# Editing a minibinder against ribosomal protein uS15

The starting design is a helical minibinder of 94 residues that lies against small ribosomal subunit protein uS15 from Chloroflexota, mainly through its second and fourth helices. Every structure and binding effect described here is a computer prediction, not a measurement.

Target sequence: MIVDKERKGEIITQFRLRENDGGSVEVQVALLSERINRLTEHLKLYPQDRHCRHALHGVIGKRRRFLGYLNRTAPERYYSLITRLSLRE

Starting binder: MSEAGREFLETAERDGERAFAALMQILDLAAEDPSFYGLARAYADGILELKRRGHPMFAPLKEGIREVLEDAERDPFASEEFKEVLRRALEKLR

The two are predicted to dock like this:
């Protein structure tokens, strides 16, 4: 909930089908990783922020689902992405 | 099937990766806002049609719904109504 949801909400409600660069799994994972980093930094300063902690768990889950999809449908892209992003999978 | 379901079906047949991303986005919205339950159901109808056509995107999209439900069942804040929408979608997609 710390991220600007109105901008993302607009795109999301329209199926997110028109964004050429934003449609790739790699880009989705990168955006989610950035959100994870920001939420994690916030929790270092405010460890008792339960809303942020819940949001963080949600974003981690969403990233996991995109990575799982990529691993099942395009394994070479999955391993390239993991290496590039230094994700601990 | 609704217009949204047909558009999702067409996207899934043309660009499965984009359809998966759209499904994740709509389910993310529906998890917090019941006004998106209708769109989530419409997407499930599109996925059912993929099954009927034998399209390879049926399995990955169904698995995406299952994974969202699995995460929601472990989430103490998740809406029971949202989880029921997902359960009924998965029953339809058996």
């Amino acid at each position: 909930m710390i991220v600007d949801k109105e901008r993302k909400g607009e795109i999301i409600t329209q199926f997110r089908l028109r964004e050429n660069d934003g449609g790739s799994v790699e880009v989705q994972v990168a955006l989610l990783s950035e959100r994870i980093n920001r939420l994690t930094e916030h929790l270092k300063l405010y460890p008792q922020d339960r809303h942020c902690r819940h949001a963080l768990h949600g974003v981690i889950g969403k990233r996991r689902r995109f990575l799982g999809y990529l691993n099942r449908t395009a394994p070479e892209r999955y391993y390239s992405l993991i290496t590039r992003l230094s994700l601990r999978e | 099937m609704s217009e949204a379901g047909r558009e999702f079906l067409e996207t899934a047949e043309r660009d499965g990766e984009r359809a998966f991303a759209a499904l994740m986005q709509i389910l993310d919205l529906a998890a917090e806002d019941p006004s998106f339950y209708g769109l989530a159901r419409a997407y499930a109808d599109g996925i059912l049609e993929l099954k009927r056509r034998g399209h390879p995107m049926f399995a990955p999209l169904k698995e995406g719904i299952r994974e969202v439900l699995e995460d929601a069942e472990r989430d103490p804040f998740a809406s029971e109504e949202f989880k029921e929408v997902l359960r009924r979608a998965l029953e339809k997609l058996r």

On binder helix 2, F20, A21 and M24 cover the target patch formed by R65, F66 and Y69. Binder E17, D28, E67 and D71 form salt bridges with basic target residues, and a binder loop carrying D75 and F77 reaches target H54. Each candidate is made from, and compared with, the best design so far, and all edits are to the binder.

## F20Y and F77I

Binder F20 rests against target R65, F66 and Y69, while F77 touches target H54. Together these edits are predicted to be damaging. The pose shifts, with Y20 hydrogen-bonding to the R65 backbone and still touching F66 and Y69, and I77 staying on H54. The added hydroxyl may fit awkwardly, but either edit could be responsible.

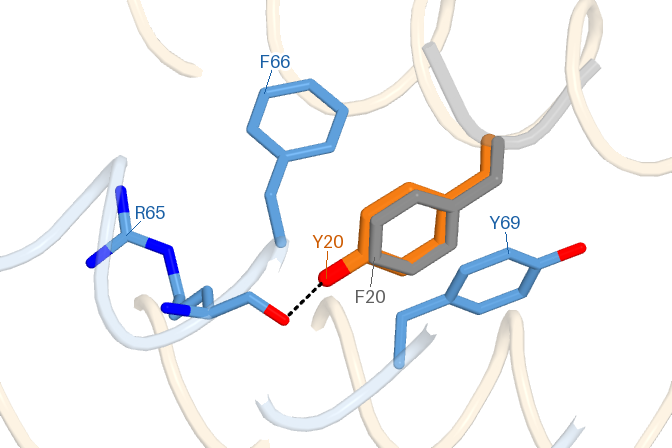
F20Y beside target R65, F66 and Y69, with the old side chain gray, the new one orange and target residues blue. Only one of the repeated predictions is pictured each time, with dashes for its possible hydrogen bonds; the discussion ignores those that don't recur across predictions.

## Y43H and E67R

Y43, on binder helix 3, has no lasting target contact. E67 lies against target R65 and forms a salt bridge with R72. This candidate is a far poorer predicted binder, with no reliable pose. Putting a positive charge beside target arginines is the likely problem, although Y43H may contribute.

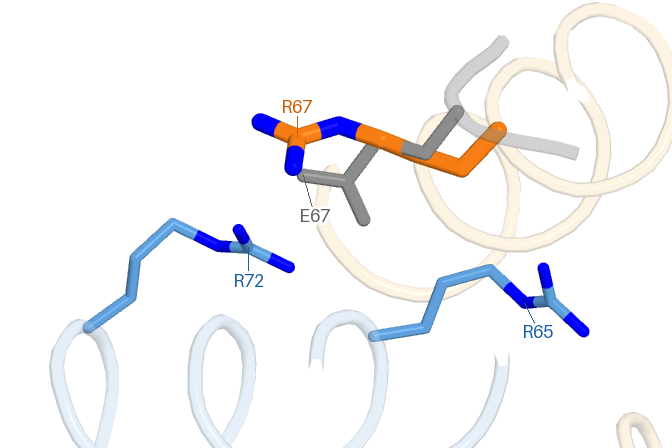
E67R with target R65 and R72.

## A4I and F20M

A4, on binder helix 1, makes no steady contact, whereas F20 covers target R65, F66 and Y69. The pair is predicted to be severely damaging, and the binder cannot be placed with confidence. Flexible methionine may be a weak substitute for a flat ring, but its effect cannot be separated from that of A4I.

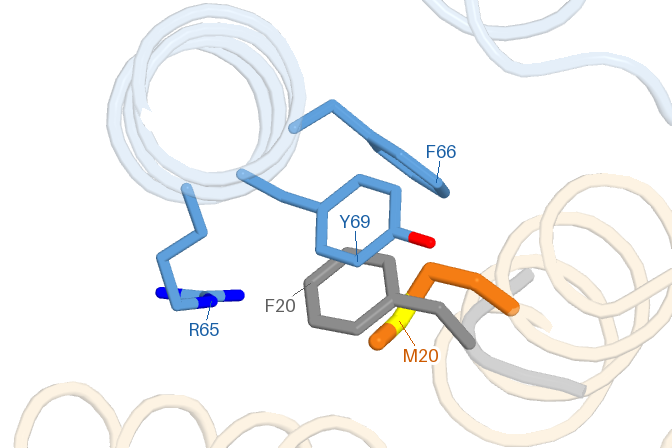
F20M with target R65, F66 and Y69.

## D71N

D71, on binder helix 4, forms salt bridges with target R64 and R65. Asparagine here gives a much poorer predicted binder and no dependable pose. It is nearly the same size as aspartate, so the lost negative charge is the probable cause.

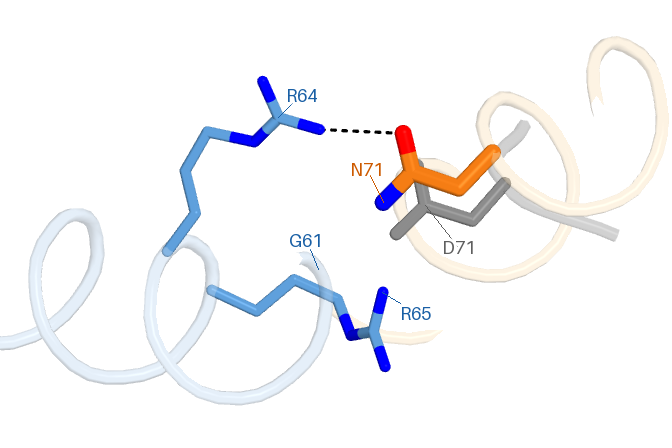
D71N near target G61, R64 and R65.

## E17I

Binder E17 touches target S24, V25 and Y69, hydrogen-bonds to the V25 backbone and pairs with R77, despite the like charge of target E26 nearby. Its own backbone bonds to Y69. The edit is predicted to be highly damaging, leaving the pose uncertain. Isoleucine can make neither the side-chain hydrogen bond nor the salt bridge, which probably explains the loss.

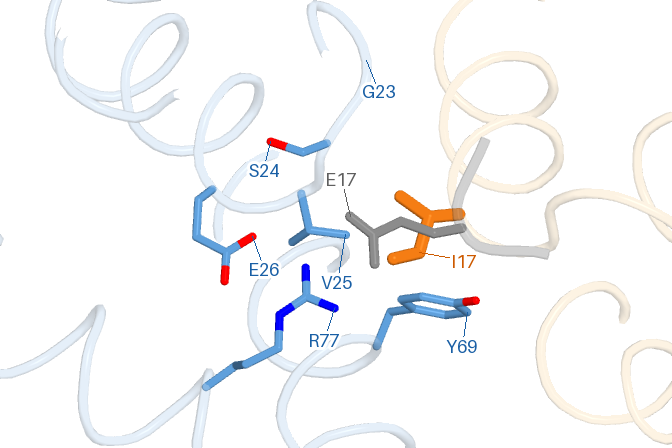
E17I among target S24, V25, E26, Y69 and R77.

## D71S

Serine replaces the binder aspartate that bridges target R64 and R65. The result is a far poorer predicted binder, for which no convincing pose emerges. A short, neutral hydroxyl presumably cannot hold these arginines as a carboxylate does.

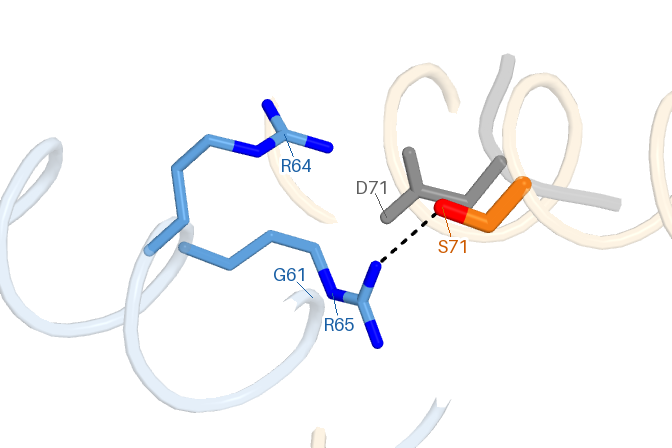
D71S near target G61, R64 and R65.

## D71Q

The same aspartate, paired with target R64 and R65, now becomes glutamine. This is predicted to be damaging, though less so than asparagine or serine. Q71 hydrogen-bonds to target R65 and the H57 backbone. Its longer reach seems to recover some polar contact without making up for the charge.

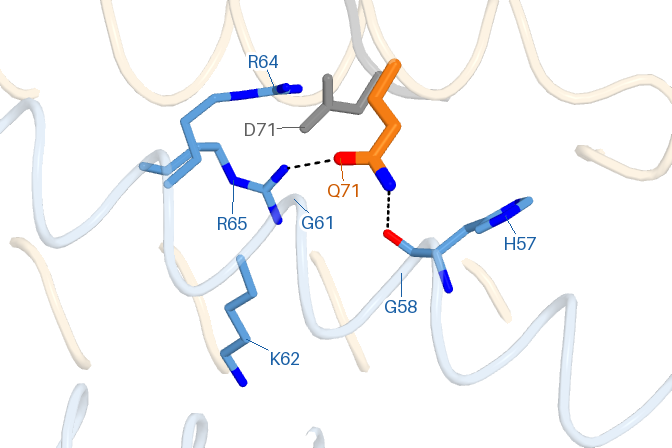
D71Q with target H57, R64 and R65.

## F20V

Valine takes the place of the binder ring lying across target R65, F66 and Y69. It is predicted to be very damaging, and no trustworthy pose remains. Valine is hydrophobic, but probably too short to cover this patch, and its branching is also less suited to a helix.

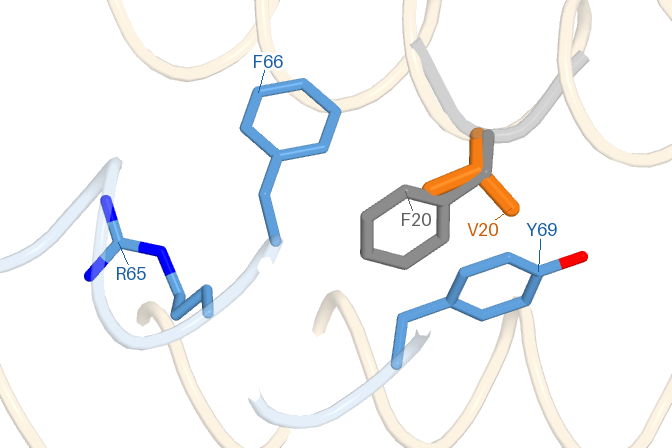
F20V with target R65, F66 and Y69.

## Q25G

Q25, on binder helix 2, hydrogen-bonds to target K62. Glycine is predicted to be tolerated, with essentially no change, and is not carried forward. The pose shifts and G25 has no lasting contact, suggesting that the original hydrogen bond contributes little.

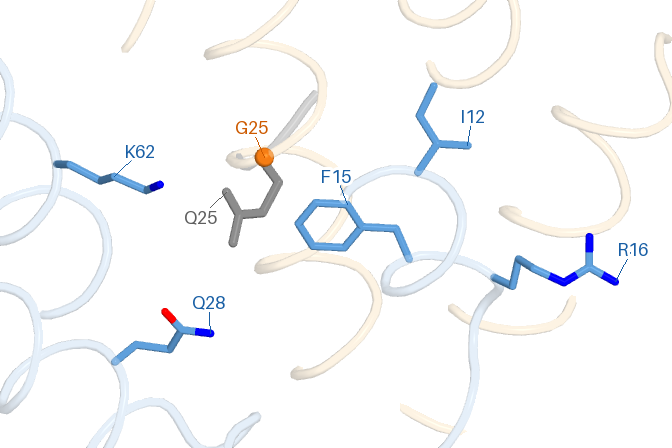
Q25G near target I12, R16, Q28 and K62.

## F20W

Tryptophan puts a larger ring system where binder F20 meets target R65, F66 and Y69. The candidate is a much poorer predicted binder and lacks a reliable pose. Taken with the other replacements, this suggests that the site needs phenylalanine's particular size and shape.

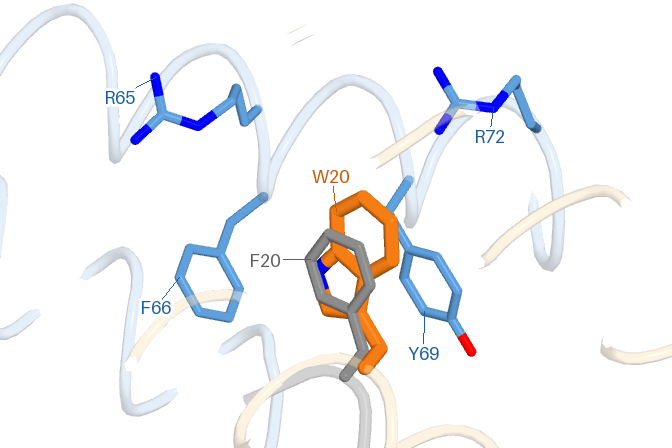
F20W with target R65, F66, Y69 and R72.

## D75I

In the binder loop, D75 touches and hydrogen-bonds to target H54. Isoleucine is predicted to be damaging. It makes no steady contact, and binder F77 also loses H54 while binder E17 loses target S24. The aspartate may help position the loop against the histidine.

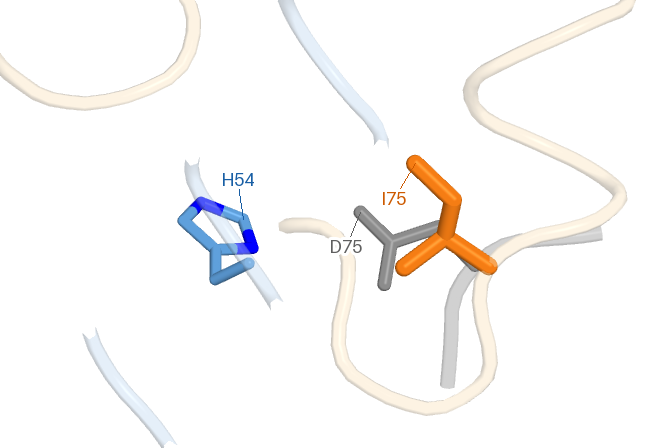
D75I beside target H54.

## A21L

A21, on binder helix 2, touches only target F66. Leucine is predicted to be advantageous, and this becomes the best design so far. L21 keeps F66 and reaches target S24 and V25, probably filling space that alanine leaves open. That appears to outweigh binder E17 losing S24, and binder F20 and M24 losing R65.

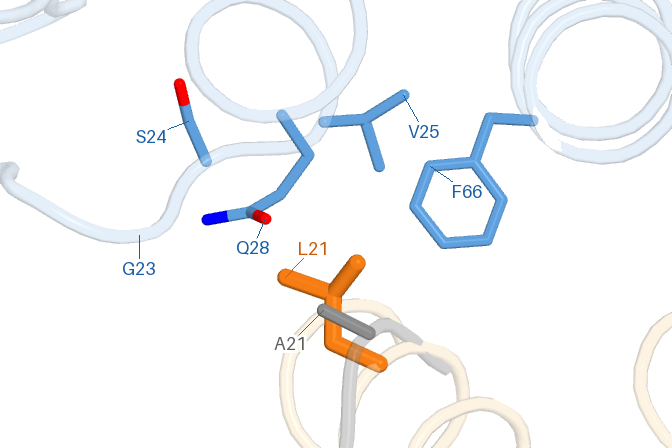
A21L with target S24, V25, Q28 and F66.

## D28E and E67G

Binder D28 forms a salt bridge with target K62, while E67 lies along target R65 and pairs with R72. The combination is a poorer predicted binder than the A21L design. In a shifted pose, E28 keeps its bridge and binder E17 gains contact with target Y69, including a backbone hydrogen bond, but G67 only grazes R65. Losing the R72 bridge and putting glycine in a helix are plausible causes, though neither edit is tested alone.

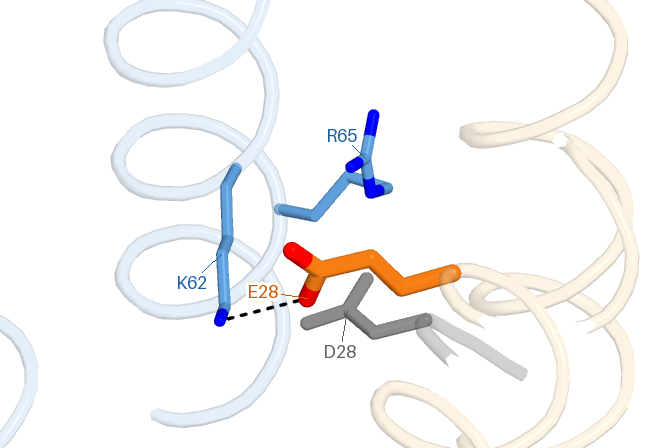
D28E with target K62 and R65.

## M24A and F77E

Binder M24 now touches only target F66, and F77 sits against target H54. This pair is predicted to be advantageous, so both edits join A21L in the best design so far. The pose shifts, yet A24 and E77 keep the same partners, so the contacts do not explain the gain. A smaller residue might let helix 2 settle, or glutamate might suit the basic surface, but neither edit can be credited separately.

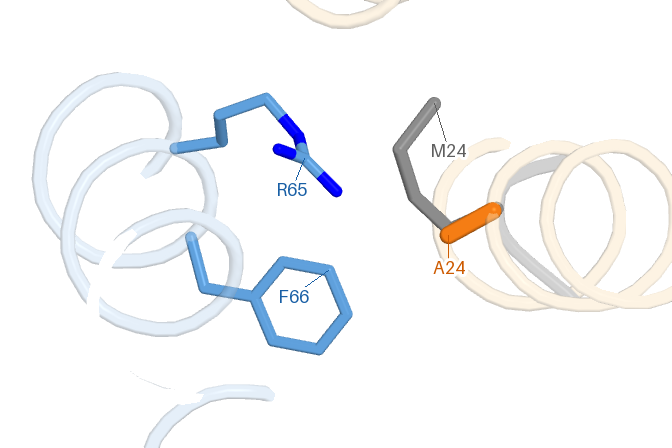
M24A with target R65 and F66.

## Q25E

In the best design so far, binder Q25 no longer has a steady contact. Glutamate makes a better predicted binder and is carried forward. E25 lies against target R16 and forms a salt bridge with it. Since the side chain barely changes size, the added charge is the likely benefit.

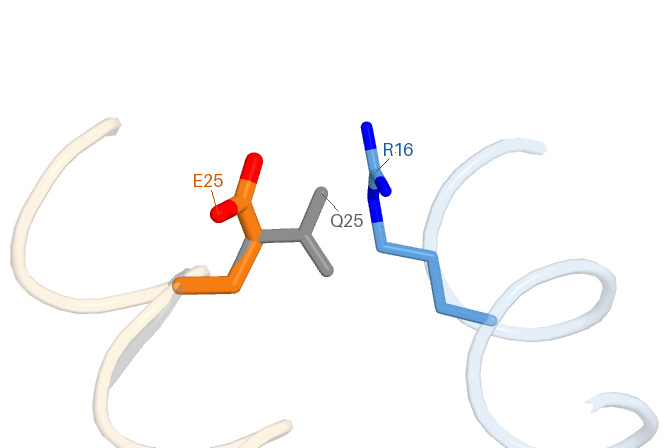
Q25E beside target R16, with the old binder laid onto the new pose.

## G64Y and D75E

G64, on binder helix 4, has no lasting contact, while D75 touches and hydrogen-bonds to target H54. The edits are predicted to be tolerated, with no real change, and are not kept. Y64 hydrogen-bonds to target R65 and rests against it and F66. Binder F20 gains target V25, and binder M57 gains Y69. However, E75 only brushes H54, binder E77 loses it, and binder L21 loses target V25 and Q28. These gains and losses may cancel.

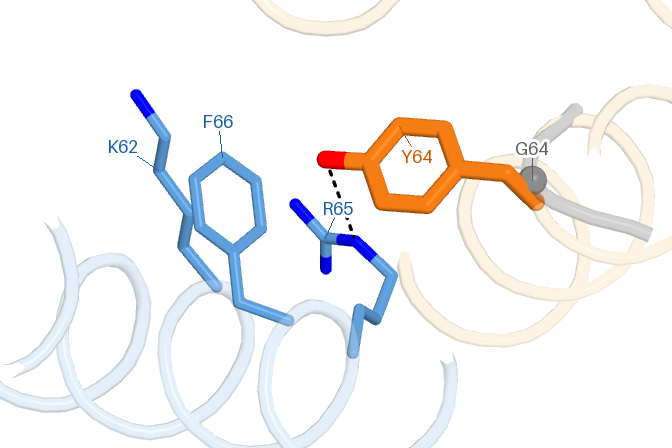
G64Y with target K62, R65 and F66.

## The final design

The overall best carries A21L, M24A, Q25E and F77E. It is a far better predicted binder than the start, and its interface is modelled with confidence.

Final binder: MSEAGREFLETAERDGERAFLALAEILDLAAEDPSFYGLARAYADGILELKRRGHPMFAPLKEGIREVLEDAERDPEASEEFKEVLRRALEKLR

Unedited residues also make contacts absent at the start. Binder T11, R18 and A22 meet target L17, while helix 3 lies along target K5, G9, E10 and T13.

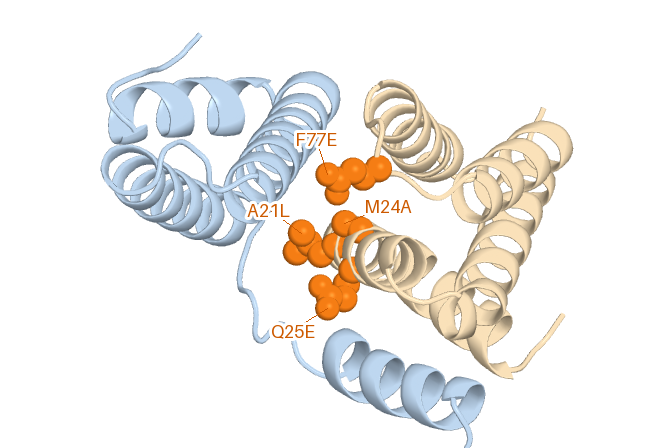
The final complex, with the target pale blue, the binder pale orange and side chains that differ from the start as orange spheres.

## What this target wants from a binder

The predictions favor a fitted hydrophobic center over target V25, F66 and Y69, with phenylalanine at binder position 20 and leucine at 21. Alanine at 24 is favored together with glutamate at 77.

Around that center, they favor acidic binder residues facing basic target ones: E17 with R77, E25 with R16, D28 with K62, E67 with R72, and D71 with R64 and R65. Single edits support the charges at 17, 25 and 71 most directly. Binder D75 supplies a short polar contact to target H54.

The predictions argue against replacing binder F20 with smaller or larger side chains, neutralizing D71, or putting isoleucine at 17 or 75. Arginine or glycine at 67 also looks unfavorable, although each appears only alongside another edit.